The target is a carrier domain-containing protein from Nocardia.

Target sequence: MTQSTEIDADIRDAMVDIVAGVLELDAAEISWNGDFREDYDADSLQGIQILAALERRFGIIISPERLPEMVTLASTYALVLEALAEAGGGNGAR

Starting antibody Fv, with its heavy chain (HC) and light chain (LC) each numbered sequentially: VH: EVQLVESGGGLVQPGGSLRLSCAASEFTISEYTMSWVRQAPGKGLEWVSVIKDDGSIYYADSVKGRFTISRDSSKNTLYLQMNSLRAEDTAVYYCARALIGVILAYWGQGTLVTVSS VL: DIQMTQPPSPLFASVGDRVTITCRASQSISKSLAWYQQKPGKAPKLLIYKASKLESGVPSRFSGSGSETEFTLTISSLQPDDFATYYCQQYKKTLQTFGQGTKVEIK

Co-folded model of the target and the binder:
């Protein structure tokens, strides 16, 4: 029997659609761990566009100061999960 | 340093089954897109199956329903379960790891599967 | 499915020749095209991806060009180590396909 780490498929699929759309790529061209800048030549504007699209799609807020953490779909997924937990009434105190 | 070692090939009768293994070293198999590609004797390359780094799985039409790709993270091993084998499945089967997307940068040595009466 | 067509094999050449190998896609694949080299008894080796980017460690005499449906692999000055079979591969779609291969043989 194989074991795997489960990624939420609905969130994954929505994020892939958003990132592929902004980067003008097909979903098959994108890997979960592919580097937006190094592998797909994403620029600063596209990074901002991805952030904004994620905020709209998931009803969340992600501080622009966290853009440097948006390196891959995998790292961006972690940010989306964090923001979803905060939007749902998580710990807001800092 | 990256190494992929296939095993499990051999002679099998039509209708039979085989399970191919691909042991990976120097990287974590679940973090990369992994593919099976086969090559019939004297013929070109034919893609067989892929398990992407996000966990999604795809098959060539010629093997869909008969072959199953899987991985075991605890053993760092990729598998190809081949059922209902046919003579046209005779080939060297390569395990490959992608660079990005489905571009195959690292290949094993291959394992021969012969399907014959 | 996207069919990939390479010219009939073999292609005969001498050391020092400029060699070009073409690959045609049945529909546009933008630049989602890779080239592989394979020698007898060996696994394929990735040479070029994104139509024109050289993989690490590949000699600069190899270059790739093209987009959409027409692609070319060029070896600027053929070396003895370059006699091999060359495959193109599209990765525009998850259902990947390879060309039939073009074997470069000594004239």
């Amino acid at each position: 029997m194989t074991q795997s780490t489960e990624i939420d498929a609905d969130i994954r699929d929505a994020m892939v659609d958003i990132v592929a759309g902004v980067l003008e790529l097909d979903a098959a061209e994108i890997s979960w761990n592919g580097d937006f800048r190094e592998d797909y030549d994403a620029d600063s504007l596209q990074g901002i566009q991805i952030l904004a699209a994620l905020e709209r799609r998931f009803g969340i807020i992600i501080s622009p100061e966290r853009l440097p953490e948006m390196v891959t779909l995998a790292s961006t997924y972690a940010l989306v999960l964090e923001a979803l937990a905060e939007a749902g009434g998580g710990n807001g105190a800092r | 340093e990256v190494q992929l070692v296939e095993s499990g090939g051999g002679l099998v009768q039509p209708g039979g089954s085989l399970r191919l293994s691909c042991a990976a070293s120097e990287f974590t198999i679940s973090e990369y897109t992994m593919s099976w590609v086969r090559q019939a004797p004297g013929k070109g390359l034919e893609w067989v199956s892929v398990i992407k780094d996000d966990g999604s799985i795809y098959y060539a039409d010629s093997v869909k329903g008969r072959f199953t790709i899987s991985r075991d993270s605890s053993k760092n091993t990729l598998y190809l379960q081949m059922n209902s084998l046919r003579a046209e499945d005779t080939a060297v089967y390569y395990c490959a790891r992608a660079l990005i997307g489905v571009i195959l940068a690292y290949w094993g040595q291959g394992t021969l599967v012969t399907v014959s009466s | 499915d996207i069919q990939m067509t390479q010219p009939p094999s073999p292609l005969f050449a001498s050391v020092g020749d400029r060699v070009t190998i073409t690959c045609r896609a049945s529909q546009s694949i933008s630049k989602s095209l890779a080239w592989y080299q394979q020698k007898p008894g060996k696994a394929p080796k990735l040479l070029i991806y994104k139509a024109s980017k050289l993989e690490s460690g590949v000699p600069s005499r190899f270059s790739g060009s093209g987009s959409e449906t027409e692609f070319t692999l060029t070896i600027s000055s053929l070396q003895p180590d370059d006699f091999a079979t060359y495959y193109c591969q599209q990765y525009k779609k998850t259902l990947q396909t390879f060309g039939q291969g073009t074997k470069v043989e000594i004239k």

Nothing here comes from experiment; every structure and every effect on binding is predicted.

HC K52R/I100K with LC S30R: keep or toss, binding-wise? Keep; predicted binding improves, and this mutant becomes the template for further substitutions. HC K52 only grazes the target, whereas arginine, with its several donor groups, hydrogen-bonds to the backbone of target A28 and I30. LC R30 bonds to the backbone of target E24, where serine has no steady contact. HC K100 gives up the isoleucine's packing against target D39. The new bonds plausibly outweigh that loss, though no substitution is tested alone.

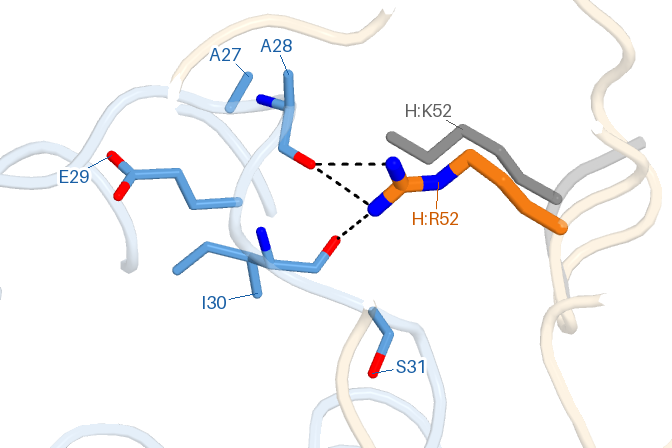
HC K52R beside target A28 and I30, with the old side chain gray, the new one orange and target residues blue. Only one of the repeated predictions is pictured each time, with dashes for its possible hydrogen bonds; some don't hold up in repeat predictions, and the text doesn't count them.

Does HC R52Q with LC Y91F/T94I leave affinity intact? No, predicted affinity drops. The shorter glutamine loses the bonds to target A28 and I30 and merely brushes I30. LC F91 packs more closely against target E29 than the tyrosine, while LC 94 skims target A28 either way. The lost backbone bonds are the likeliest cost.

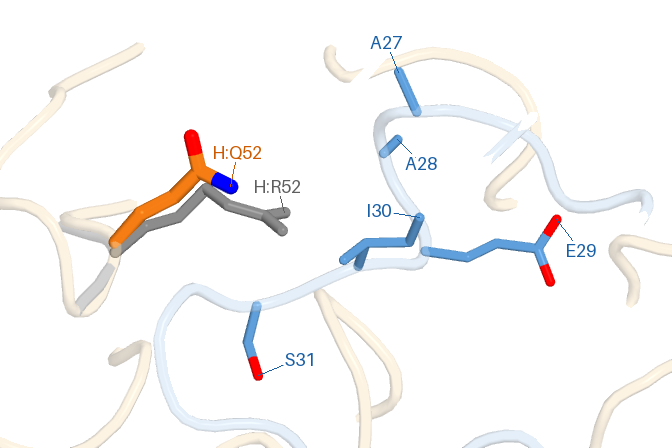
HC R52Q beside target A28, E29 and I30.

Assuming HC D53E/G101E with LC K93I were built, would it outbind the template? Probably not; it is predicted to fall far short. In the template, HC D53 packs against target S31 and W32 and hydrogen-bonds to W32 and N33, HC G101 lies by target S31 and Y40, and LC K93 forms a salt bridge with target D26. The mutant cannot be placed reliably, but removing a positive charge and adding a negative one probably suits this acidic surface poorly.

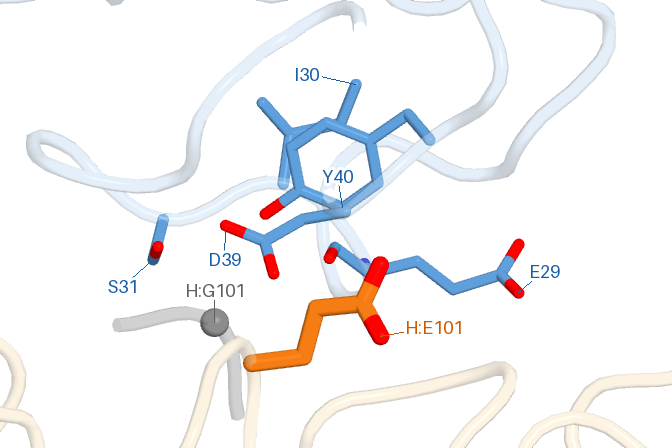
HC G101E laid onto the template's pose, near target S31, D39 and Y40.

HC R52S/G101N with LC Y91F: keep or toss? Toss; computed binding worsens sharply, and no dependable binding mode emerges. Serine is probably too short to reach the target A28 and I30 backbone as HC R52 does. The other substitutions replace residues that only lightly touch the target, and their share is unknown.

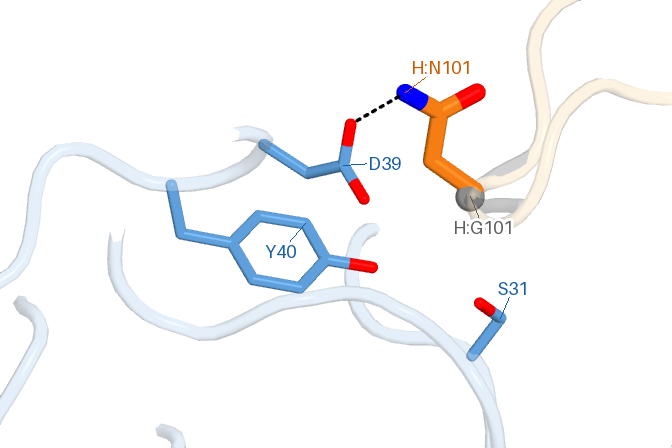
HC G101N near target S31, D39 and Y40.

Does affinity survive HC D53N with LC R30K/K92R? No, predicted affinity drops steeply, leaving the bound arrangement uncertain. Each substitution looks conservative, yet each alters a working contact: HC D53 with target W32 and N33, LC R30 with the target E24 backbone, and the salt bridge from LC K92 to target D26. Exact shape and hydrogen-bonding pattern may matter more here than general resemblance.

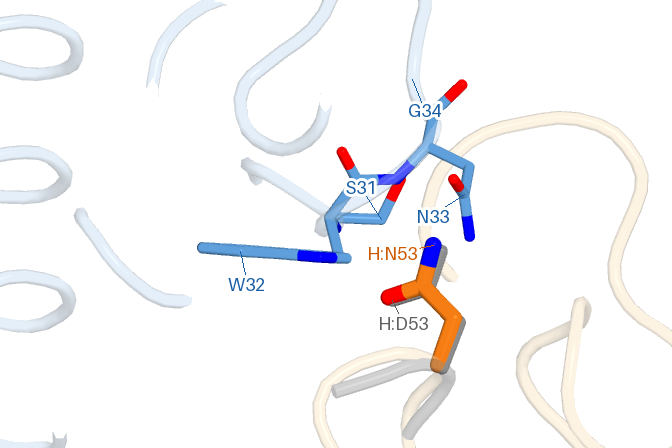
HC D53N laid onto the template's pose, beside target S31, W32 and N33.

If HC G101L with LC R30Y/Y91F were made, would it beat the template? Probably not; modelled binding falls short. The leucine packs against target Y40, which glycine hardly reaches, and HC K100 gains packing with target G34. However, LC Y30 loses the arginine's bond to target E24, and LC 91 still only brushes target E29. The added packing apparently fails to repay what is lost.

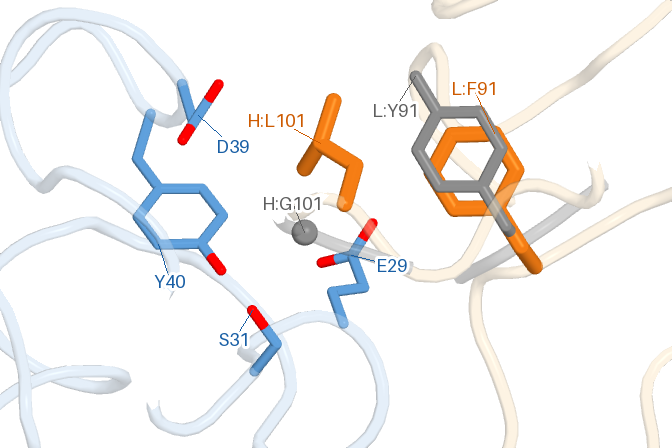
HC G101L and LC Y91F with target E29, S31, D39 and Y40.

HC R52S/D54G: keep or toss, as far as binding goes? Toss; predicted binding is much worse, with no trustworthy structure for the complex. In the template, HC R52 holds the target backbone, while HC D54 rests against target R12 and W32 and forms a salt bridge with R12. Cutting back both side chains probably removes much of the grip of the CDR-H2 loop.

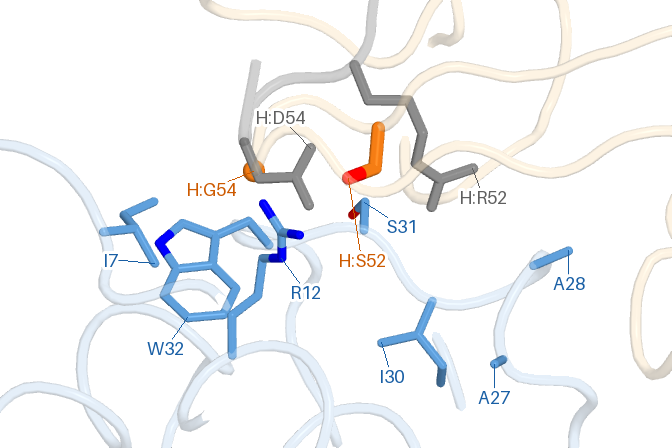
HC R52S/D54G with target R12, A28, I30 and W32.

Does HC R52K/S56E/A105G preserve affinity? No, computed affinity falls. Lysine keeps neither of the arginine's backbone bonds. HC 56, previously without a steady contact, now puts a negative charge near target D13, and HC D54 loses its salt bridge to target R12. Repulsion and lost bonds could both contribute. HC 105 has no stable target contact in either form.

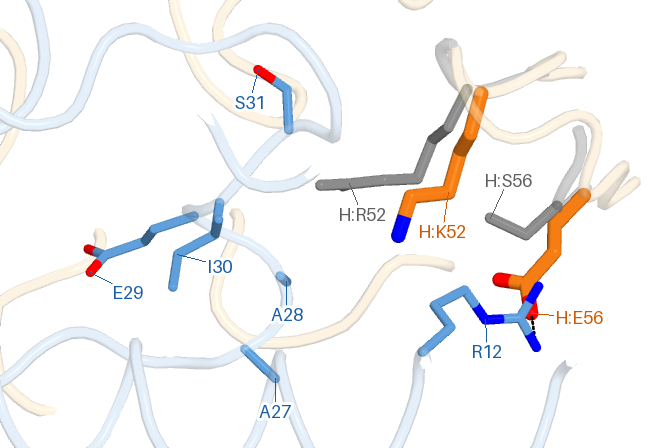
HC R52K/S56E with target R12, A28 and I30.

Would HC D54M/G101A with LC K93Y, once built, bind better than the template? Probably not; it is expected to fall far short. Its placement is unreliable, but neutral side chains cannot retain the salt bridges from HC D54 to target R12 and from LC K93 to target D26. That offers a likely explanation, although the methyl group added at HC 101, near target S31 and Y40, may also matter.

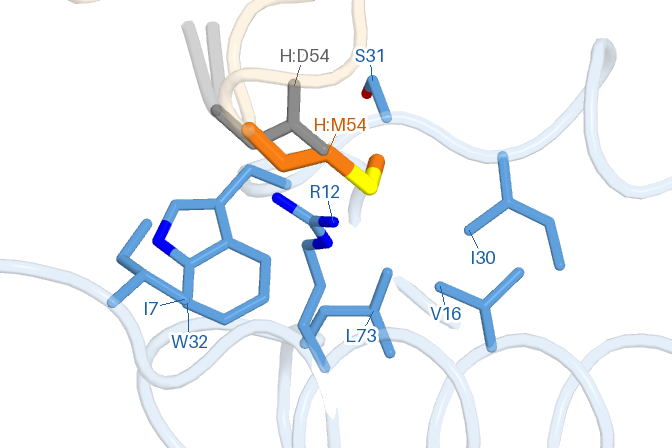
HC D54M near target R12, V16 and W32.

LC R30G/Y91F/K92L: keep or toss? Toss; modelled binding worsens greatly, and the antibody finds no convincing position. LC 30 loses the side chain that bonds to target E24, and leucine at LC 92 cannot pair with the charge of target D26. LC 91 also sheds its hydroxyl near target E29. This acidic stretch seems to favor positive, hydrogen-bonding partners.

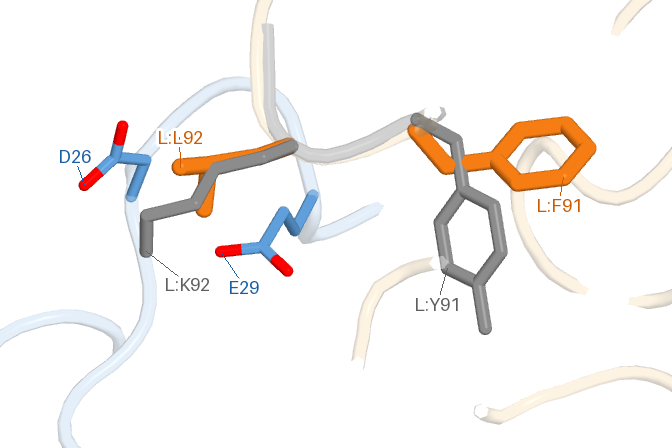
LC Y91F/K92L laid onto the template's pose, beside target D26 and E29.

Is affinity intact after HC E31Y/D53E? No, predicted affinity plunges, and the new contacts cannot be read with confidence. In the template, HC E31 bonds to target N33 through its own backbone, which tyrosine could in principle do too. Suspicion therefore leans toward HC D53E, whose extra methylene may spoil the fit with target W32 and N33, but the two effects are not separated.

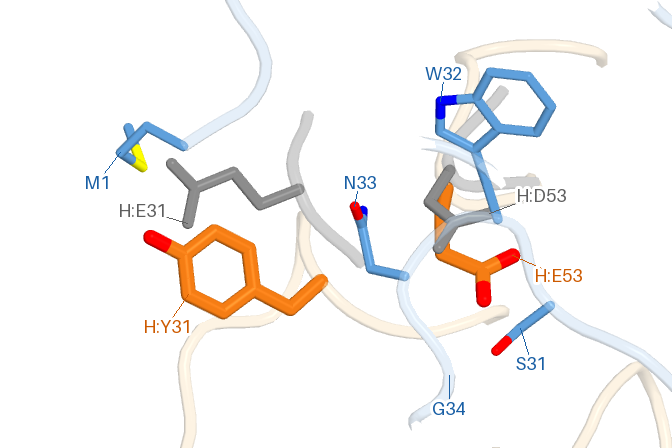
HC E31Y/D53E with target S31, W32 and N33.

Assuming HC I103L with LC L95T were built, would it beat the template at binding? Most likely, yes; predicted binding improves, and this mutant becomes the template. Neither position steadily contacts the target before or after. Nearby, though, the HC G101 backbone gains a hydrogen bond to target S31, and HC V102 packs against target A28. The benefit looks indirect, perhaps through a change in how the CDR-H3 loop sits.

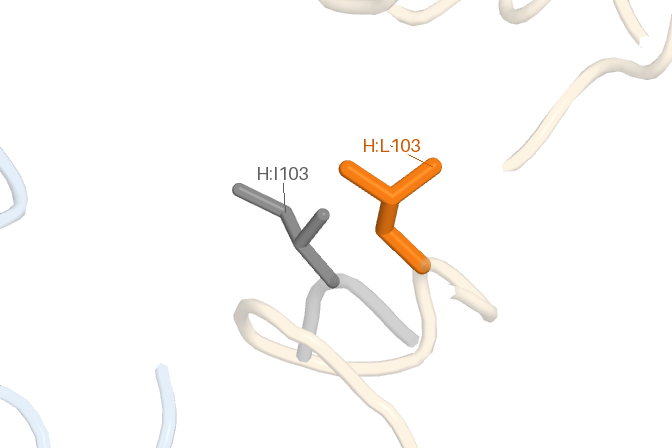
HC I103L, with no target residue close enough to be drawn.

HC E31R/D54L with LC I29V: keep or toss, binding-wise? Toss; computed binding is far worse. HC L54 packs against target R12, V16 and W32 and bonds to R12 through its backbone, but the salt bridge is gone. HC 31 and HC D53 both lose their hydrogen bonds to target N33, and HC K100 loses its bond to the target D39 backbone. LC 29 grazes target D26 as before. Hydrophobic contact appears a poor exchange for this polar network.

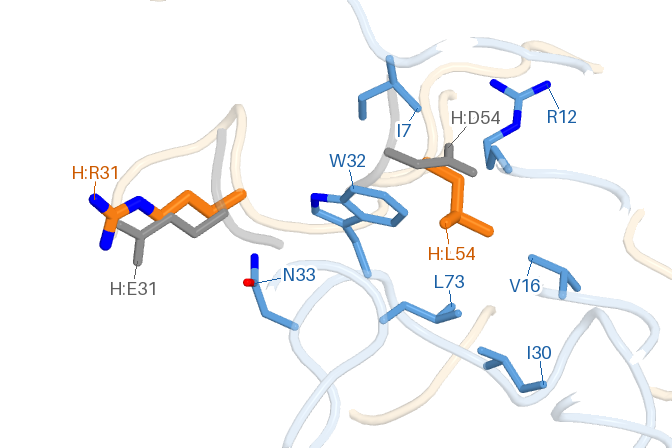
HC E31R/D54L with target R12, V16, W32 and N33.

Does HC V102I with LC S32D leave affinity intact? No, expected affinity drops heavily, and no reliable complex emerges. In the template, LC S32 hydrogen-bonds to target D26 and E29, so an aspartate there would probably be repelled by both. HC V102 packs against target A28 and shares a backbone-to-backbone hydrogen bond with it, a close fit that the larger isoleucine might disturb.

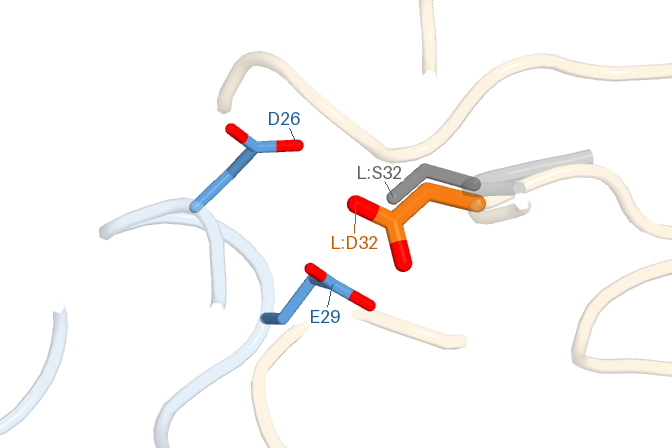
LC S32D laid onto the template's pose, beside target D26 and E29.

If HC T33D/S56Q/A105G were made, would it outbind the template? Most likely, yes; modelled binding improves, and the substitutions are kept. HC Q56 packs against target R12, which serine only skims, HC D33 newly brushes target S31, and HC 105 still has no steady contact. HC R52 regains a bond to the target A28 backbone. In exchange, HC E31 loses its bond to target N33, and HC D54 and K100 stop packing against target R12 and Y40, respectively. Glutamine may help by offering reach without the charge of the earlier glutamate, but the credit cannot be assigned to it alone.

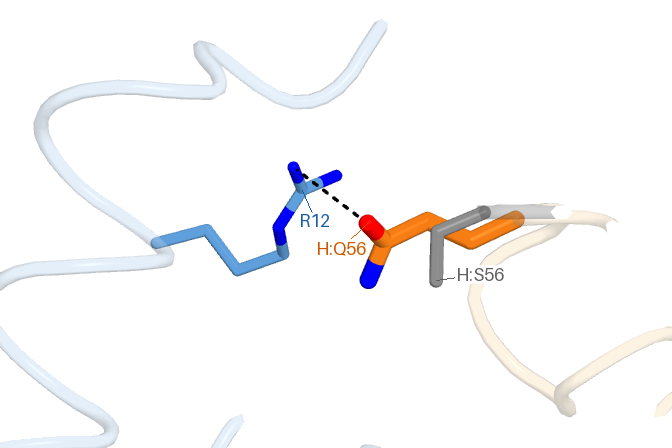
HC S56Q beside target R12.

Which design comes out best overall? The one carrying HC T33D/K52R/S56Q/I100K/I103L/A105G and LC S30R/L95T. It is predicted to bind far better than the starting antibody, with a confidently modelled interface.

Its sequence: VH: EVQLVESGGGLVQPGGSLRLSCAASEFTISEYDMSWVRQAPGKGLEWVSVIRDDGQIYYADSVKGRFTISRDSSKNTLYLQMNSLRAEDTAVYYCARALKGVLLGYWGQGTLVTVSS VL: DIQMTQPPSPLFASVGDRVTITCRASQSIRKSLAWYQQKPGKAPKLLIYKASKLESGVPSRFSGSGSETEFTLTISSLQPDDFATYYCQQYKKTTQTFGQGTKVEIK

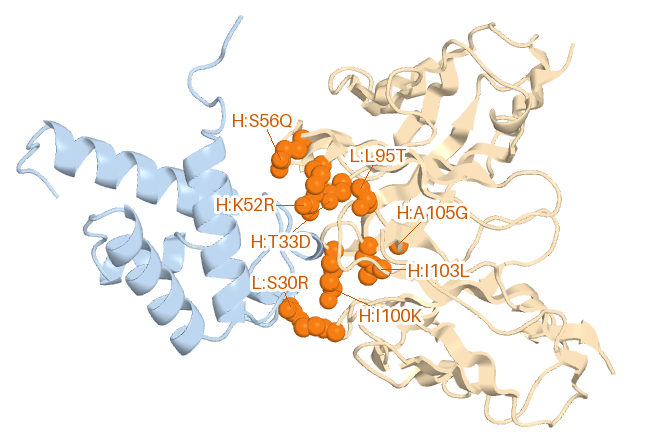
The whole final complex, with the target pale blue, the binder pale orange and side chains that differ from the start as orange spheres.

What does this target want from a binder? The predictions favor a polar anchor in CDR-H2: arginine at HC 52 for the backbone of target A28 and I30, aspartate at HC 53 for target S31, W32 and N33, and aspartate at HC 54 to pair with target R12, with neutral HC Q56 packing alongside. In CDR-H3, they favor lysine at HC 100 bonding to the target D39 backbone, glycine at HC 101, and valine at HC 102 against target A28.

On the light chain, they favor positive charges facing the target's acids. LC R30 and K92 pair with target D26, LC K50 with target E29, and LC K53 with target D41. Small, neutral LC S32 hydrogen-bonds to target D26 and E29, and LC Y91 packs against the latter.

The predictions argue against shortening HC R52, altering HC D53 even conservatively, trading salt bridges for hydrophobic side chains, and placing acids near target D13, D26 or E29. Every mutant that replaces HC G101 or carries LC Y91F also fares worse. Because substitutions always come in groups, each of these preferences is inferred from combinations.